The target is the sulfur relay protein DsrC from Bacteroidota: MEKIIAGKIINMTEDGYLIKSSEWTIDVARELAHEEGLLLLPEHFRVIEFLRHLHTSNQNITLRQISKSNVADIKTLYELFPGAPLKKAARIAGIPKPTSCV

The starting binder is a nanobody: QVQLVESGGGLVQPGGSLRLSCAASGSISSFSTVGWYRQAPGEQRESVASMFSNGGTLYADSVKGRFTISRDNAKNTVALQMNSLKPEDTAVYYCHARYLNVRSLTEYWGQGTQVTVSS

Co-folded model of the target and the binder:
Amino acid sequence: MEKIIAGKIINMTEDGYLIKSSEWTIDVARELAHEEGLLLLPEHFRVIEFLRHLHTSNQNITLRQISKSNVADIKTLYELFPGAPLKKAARIAGIPKPTSCV
Amino acid sequence: QVQLVESGGGLVQPGGSLRLSCAASGSISSFSTVGWYRQAPGEQRESVASMFSNGGTLYADSVKGRFTISRDNAKNTVALQMNSLKPEDTAVYYCHARYLNVRSLTEYWGQGTQVTVSS
Repeated sequence: MEKIIAGKIINMTEDGYLIKSSEWTIDVARELAHEEGLLLLPEHFRVIEFLRHLHTSNQNITLRQISKSNVADIKTLYELFPGAPLKKAARIAGIPKPTSCV
Repeated sequence: QVQLVESGGGLVQPGGSLRLSCAASGSISSFSTVGWYRQAPGEQRESVASMFSNGGTLYADSVKGRFTISRDNAKNTVALQMNSLKPEDTAVYYCHARYLNVRSLTEYWGQGTQVTVSS
């Protein structure tokens, strides 16, 4: 579906994920985070950047991989993205919906 | 403006080692990500190793266990230790830095250093 984000028409899945990760910008990220009730801080951007690197490198996106990388521990990840941290972080990062349950 | 200058490339035999270094004109600790990319002839540039602001790392699967990224904030340098080199590691290696915050995204690239792995 099409959605206006940051003054641009962006194609999204029904679940609210970017279809084209190349359309992602900082403004898109901030607007998606606002929909989730989040104000993005530098620590959020560190996680977002890591997820985008995983995606462009065709690597699996899991909580274990984030934890093993030392980009964030699990406690911090839940603090930054409460509820479903991997799904929220991936949505805000403009990458596909992860297959993980969290 | 930040400048990145690579050094340490060269010709090495398979199984050998090289250490790449990247000197930055600005404080390296202020970047959100620093790292190394490589590009072989006819291929797209690919991420090899990255280090994030808190020291977390990410490696390409093809180099895990063989390459190690490190940084020295006092010397303002980023290094890539490359061990057990293979012919398929032959490429131009680029130092990369990214400054990402809530307001801006800026990227800097070095000029590249050639690494050639051959008998």

Residues are numbered sequentially along each chain, not by an antibody scheme. The site on DsrC is largely helical. The binder's CDR2 lies against target residues R46, F50, H53, L54 and V71, while its CDR3 reaches I26, R30 and F45. Between these patches, the target's acidic E49 meets the binder's S32, T33 and R98. All structures and binding outcomes here come from computer prediction, not from experiment.

Problem: The starting design is our first baseline, and we try S53N/L58G in CDR2. S53 only grazes the target's R46, while L58 rests on F50, H53 and L54. What happens to binding?

Solution: The pair is predicted to be severely damaging, and we keep the baseline. No reliable bound arrangement emerges. Glycine probably leaves a largely hydrophobic patch uncovered, although S53N may share the blame.

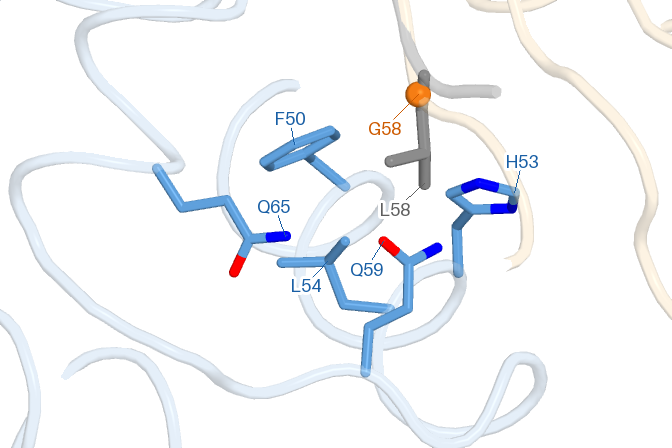
L58G near target residues F50, H53 and L54, with the old side chain gray, the new one orange and the target's residues blue. Throughout, dashed lines are the polar contacts of just the one model drawn; some don't hold up in repeat predictions, and the text doesn't count them.

Problem: Consider L58Y/N101T. L58 sits on the target's F50, H53 and L54, and N101 in CDR3 brushes I26 and F45. How does this pair fare?

Solution: It is predicted to bind more tightly and becomes the baseline. Y58 keeps the leucine's packing and adds a hydrogen bond to the target's S57, while T101 remains as peripheral as the asparagine was. A ring that covers the patch and carries a polar tip is the likelier cause, though this step cannot separate the mutations.

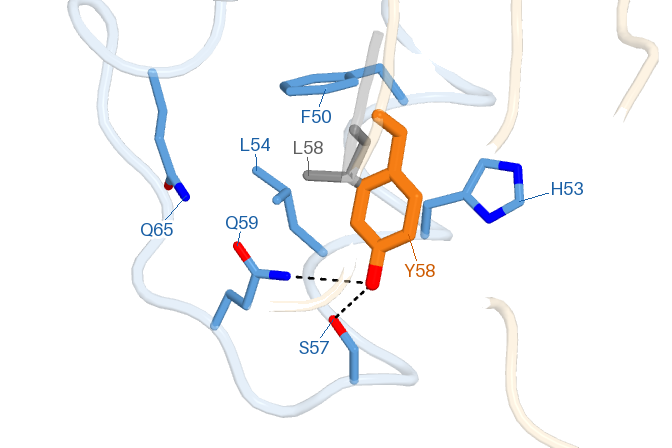
L58Y with target residues F50, H53, L54 and S57.

Problem: L100 in CDR3 lies against the target's I26, F45 and E49. What does L100->P do?

Solution: The predicted effect is negative, so leucine stays. P100 makes no consistent contact with the target, although the binder's R98 now packs against E49. Proline probably lacks the reach to cover I26 and F45, and it may also bend the loop unfavorably.

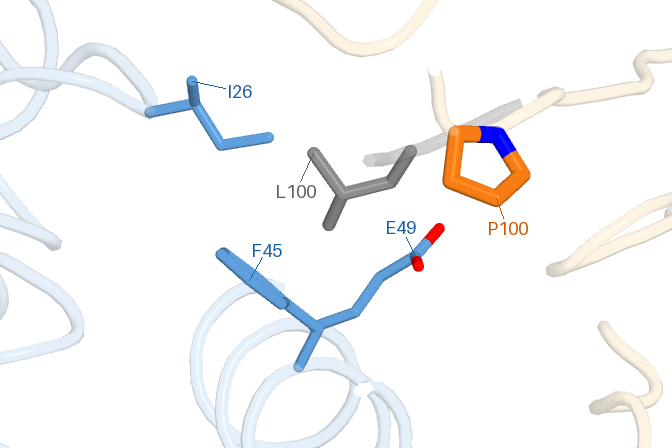
L100P with target residues I26, F45 and E49.

Problem: Further along CDR3, V102 touches the target's F45 and hydrogen-bonds to R30 through its backbone, while R103 skims I26 and R30. What should we expect from V102P/R103Y?

Solution: This step is predicted to be advantageous, and both mutations are carried forward. P102 retains the backbone bond and packs against the target's R30, L40 and F45, while Y103 settles on R30. Proline may hold the loop in a fitting shape, and tyrosine removes a positive charge beside a target arginine. Either or both could account for the gain.

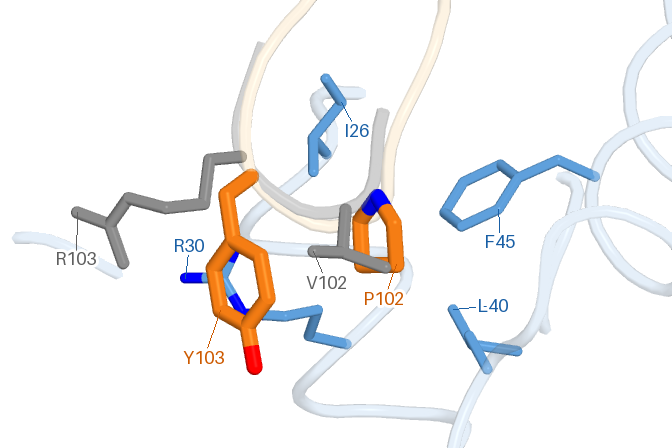
V102P/R103Y with target residues I26, R30, L40 and F45.

Problem: F52 in CDR2 is surrounded by the target's R46, E49, F50, H53 and V71. How does the design respond to F52->L?

Solution: It is predicted to bind far more weakly, and the baseline stands. The variant cannot be placed on the target with confidence. Leucine is hydrophobic too, so the position seems to need the breadth and flat face of an aromatic ring.

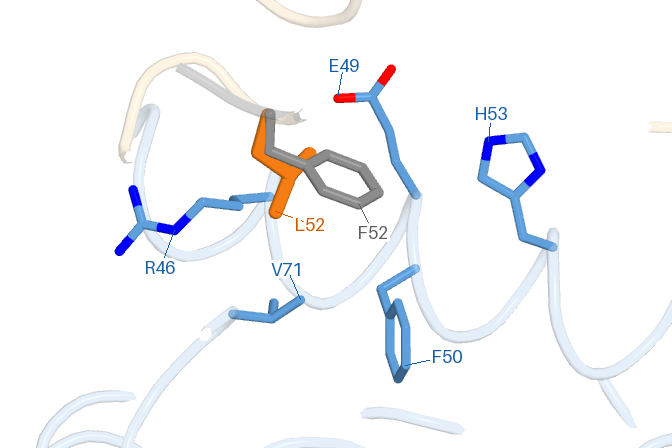
F52L, laid onto the earlier design's pose, with target residues R46, E49, F50, H53 and V71.

Problem: Take T101Q/P102F in CDR3. T101 lightly touches the target's I26 and F45, and P102 meets R30, L40 and F45, with a backbone bond to R30. Which way does the prediction go?

Solution: The pair is predicted to be damaging and is dropped. Q101 finds no lasting partner, F102 keeps only the backbone bond, and the binder's L100 loses contact with the target's E49 as R98 gains packing there. The larger side chains may not fit this turn, though we cannot assign the loss to either alone.

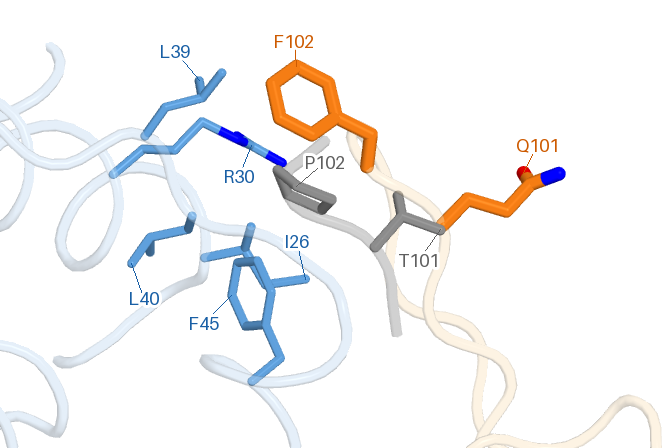
T101Q/P102F with target residues I26, R30, L40 and F45.

Problem: S50 in CDR2 hydrogen-bonds to the target's H53. What follows from S50->N?

Solution: The mutation is predicted to be tolerated, with about the same binding, and the baseline keeps serine. N50 only grazes H53, and the binder's F52 also stops packing against that histidine. These particular contacts apparently contribute little.

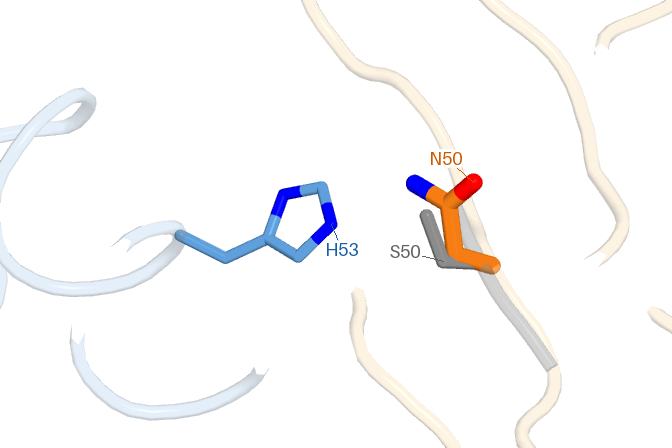
S50N beside target residue H53.

Problem: Return to L100, the CDR3 residue on the target's I26, F45 and E49. What is the effect of L100->R?

Solution: The predicted effect is strongly negative, and leucine is retained. There is no trustworthy pose to inspect. Although arginine could in principle pair with E49, placing its charge against the nonpolar I26 and F45 probably costs more than such a pairing returns.

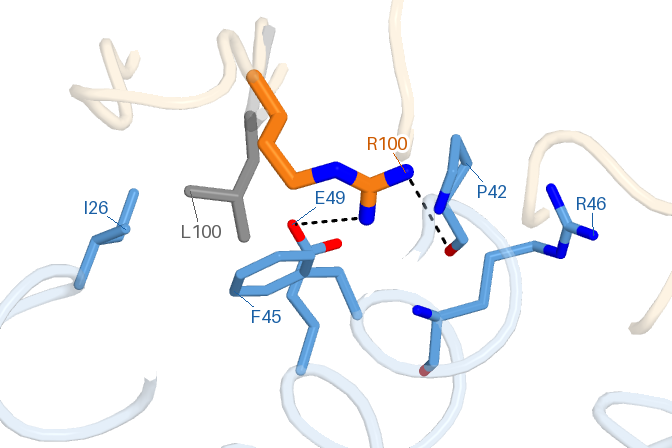
L100R with target residues I26, F45, R46 and E49.

Problem: T33 in CDR1 hydrogen-bonds to the target's E49. T33->S keeps the hydroxyl and removes a methyl group. How does binding respond?

Solution: The variant is predicted to bind more tightly and is our new baseline. S33 preserves the hydrogen bond. Elsewhere in the binder, R98 gains packing on E49, while L100 loses it and F52 comes off the target's H53. Removing the methyl may ease crowding around E49, but these mixed changes do not clearly explain the gain.

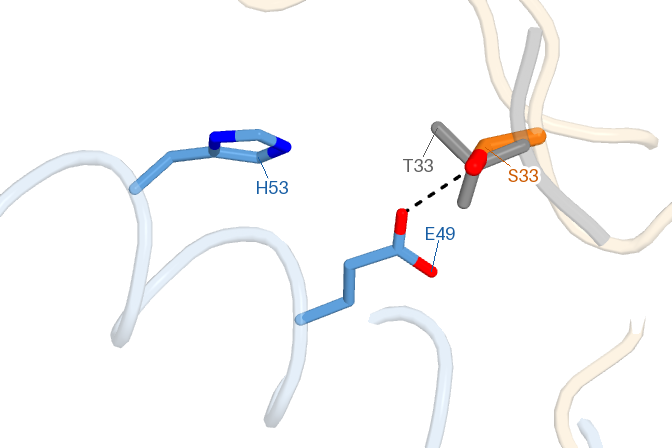
T33S with target residues E49 and H53.

Problem: T101 in CDR3 has only glancing contact with the target's I26 and F45. What do we get from T101->K?

Solution: Lysine is predicted to be damaging, so threonine remains. K101 just reaches the target's R30, and the neighboring binder residue P102 loses its packing on L40 and F45. Repulsion between lysine and arginine may displace the loop, which would let a peripheral residue disturb its neighbor's contacts.

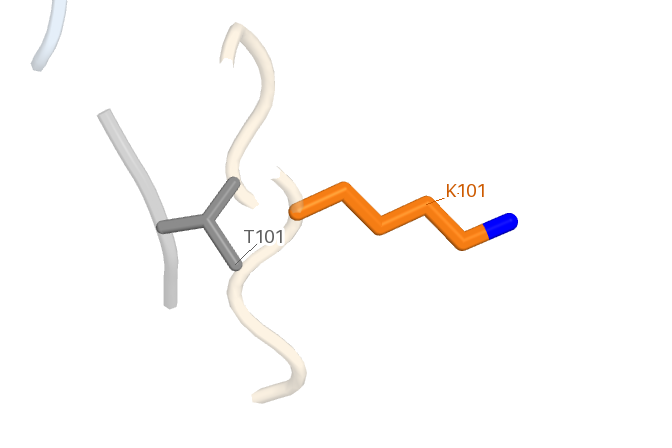
T101K, with no target residue close enough to be drawn.

Problem: S33 now supplies the CDR1 hydrogen bond to the target's E49. How does S33->A compare?

Solution: The alanine variant is predicted to bind more weakly and is set aside. A33 scarcely contacts E49. The binder's L100 regains packing there, while P102 loses the target's L40. Since serine outperforms both threonine and alanine, the position seems to favor small size together with a hydroxyl for the carboxylate.

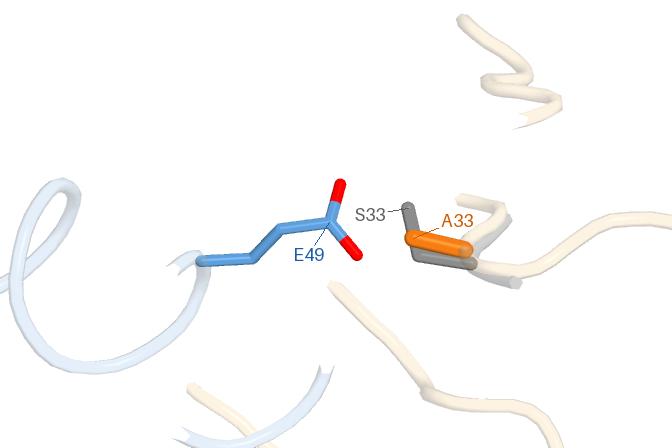
S33A beside target residue E49.

Problem: In the current baseline, Y58 in CDR2 covers the target's F50, H53 and L54 and hydrogen-bonds to S57 and Q59. R98 in CDR3 packs against E49 and forms a salt bridge with it. What about Y58I/R98Y?

Solution: This pair is predicted to be highly damaging, and neither mutation is kept. The modelled complex is too uncertain to show new contacts. Isoleucine cannot make the tyrosine's side-chain hydrogen bonds, and tyrosine cannot replace the arginine's charge, so either loss could be responsible.

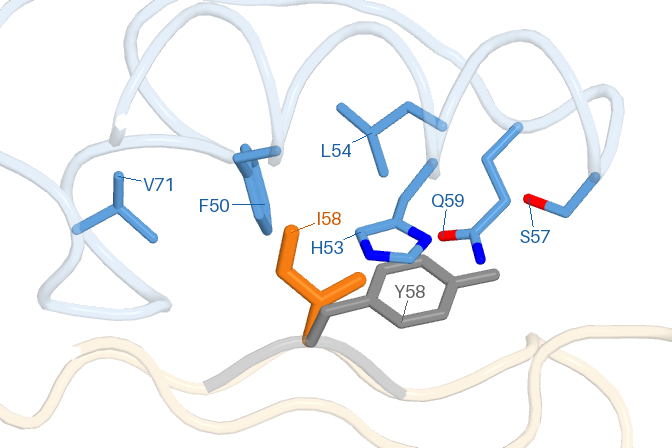
Y58I, laid onto the earlier design's pose, with target residues F50, H53, L54, S57 and Q59.

Problem: Now change that CDR2 tyrosine alone, with its packing on the target's F50, H53 and L54 and its bonds to S57 and Q59. What does Y58->K bring?

Solution: The design is predicted to bind much more weakly, with no dependable pose, so tyrosine stays. Lysine can donate hydrogen bonds, but its flexible, charged chain is probably a poor cover for a patch that accepts leucine or tyrosine.

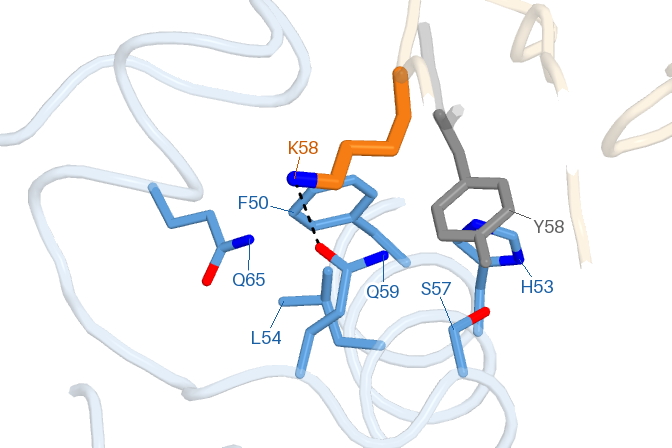
Y58K with target residues F50, H53, L54, S57 and Q59.

Problem: In CDR3, L100 currently rests on the target's I26 and F45, and L105 only brushes I26. How does L100I/L105D turn out?

Solution: The predicted effect is positive, and both mutations enter the baseline. I100 contacts the target's W24 and E49 as well as I26 and F45, and D105 packs against I26. The binder's R98 loses its packing on E49 but keeps the salt bridge. Isoleucine's branching may suit this surface better, although the aspartate could also help by repositioning the loop.

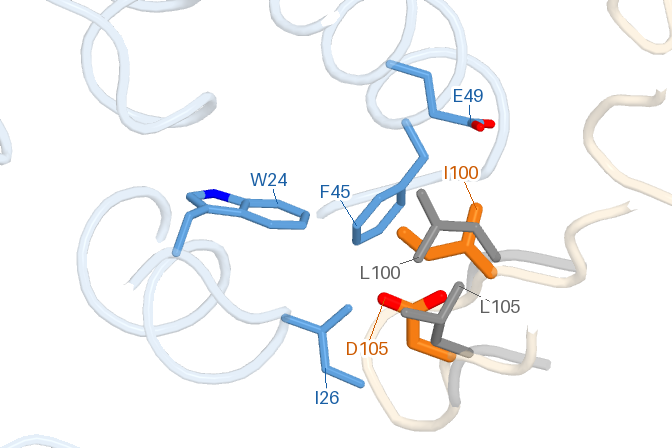
L100I/L105D with target residues W24, I26, F45 and E49.

Problem: F52 in CDR2 now touches the target's R46, E49, F50 and V71, while Y103 in CDR3 lies on R30. What results from F52Y/Y103D?

Solution: The predicted effect is roughly neutral, and the baseline is unchanged. Y52 keeps the ring's contacts and adds packing and a hydrogen bond to the target's H53, while the binder's S47 and S50 lose their bonds to it. D103 only skims I26 and R30. Gains and losses may cancel, and the result fits a need for an aromatic ring at position 52.

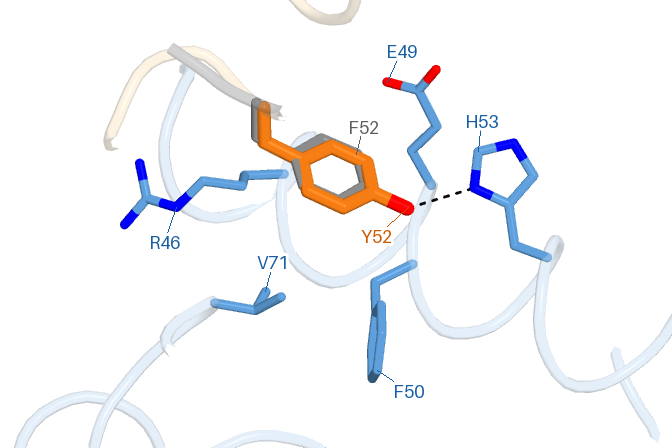
F52Y with target residues R46, E49, F50, H53 and V71.

Problem: In CDR2, N54 touches the target's R46 and hydrogen-bonds to the backbone of N70 and V71. Y58 lies on F50, H53 and L54 and bonds to S57 and Q59. What happens with N54L/Y58F?

Solution: The step is predicted to be very damaging and is not adopted. L54 of the binder keeps only the R46 contact. F58 packs against the target's H53, L54, S57 and Q59, but leaves F50 and makes no hydrogen bonds. Elsewhere, the binder's F52 trades R46 and V71 for H53, D61 loses Q59, S47 packs against H53, and S32 bonds to E49. Removing polar anchors probably lets CDR2 slip, though the share of each mutation is unknown.

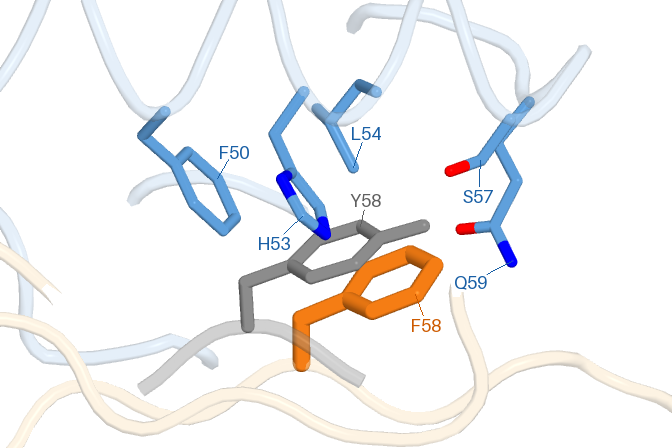
Y58F with target residues F50, H53, L54, S57 and Q59.

The best design overall carries T33S/L58Y/L100I/N101T/V102P/R103Y/L105D. It has a confidently modelled interface and is predicted to bind far more tightly than the starting nanobody.

Its sequence is: QVQLVESGGGLVQPGGSLRLSCAASGSISSFSSVGWYRQAPGEQRESVASMFSNGGTYYADSVKGRFTISRDNAKNTVALQMNSLKPEDTAVYYCHARYITPYSDTEYWGQGTQVTVSS

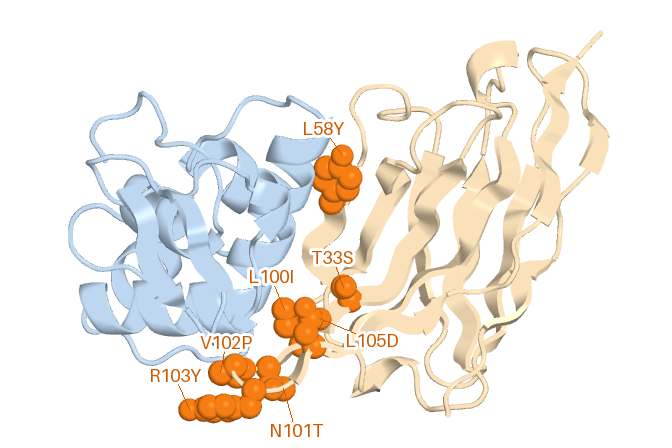
The whole final complex, with the target pale blue, the binder pale orange and the side chains that differ from the start as orange spheres.

What, then, does DsrC want from a binder? In CDR2, the predictions favor an aromatic ring at position 52 and a tyrosine at 58, which covers the target's F50, H53 and L54 while bonding to S57 and Q59. Toward the target's E49, they favor a small hydroxyl side chain at binder position 33. They also support retaining the binder's R98 for its salt bridge and N54 for its bonds to the target backbone, although both are changed only in pairs. In CDR3, they favor a branched hydrophobic residue at 100 against the target's I26 and F45, and a compact turn against R30 and L40, with I100, P102, Y103 and D105 in the best combination.

Binder positions 50 and 103 appear more forgiving. The predictions argue against positive charge at 58, 100 or 101, proline at 100, and enlarging 101 and 102 together. They also disfavor removing the ring at 52, the hydroxyl at 33, or the hydrogen-bonding groups of 54 and 58 at once.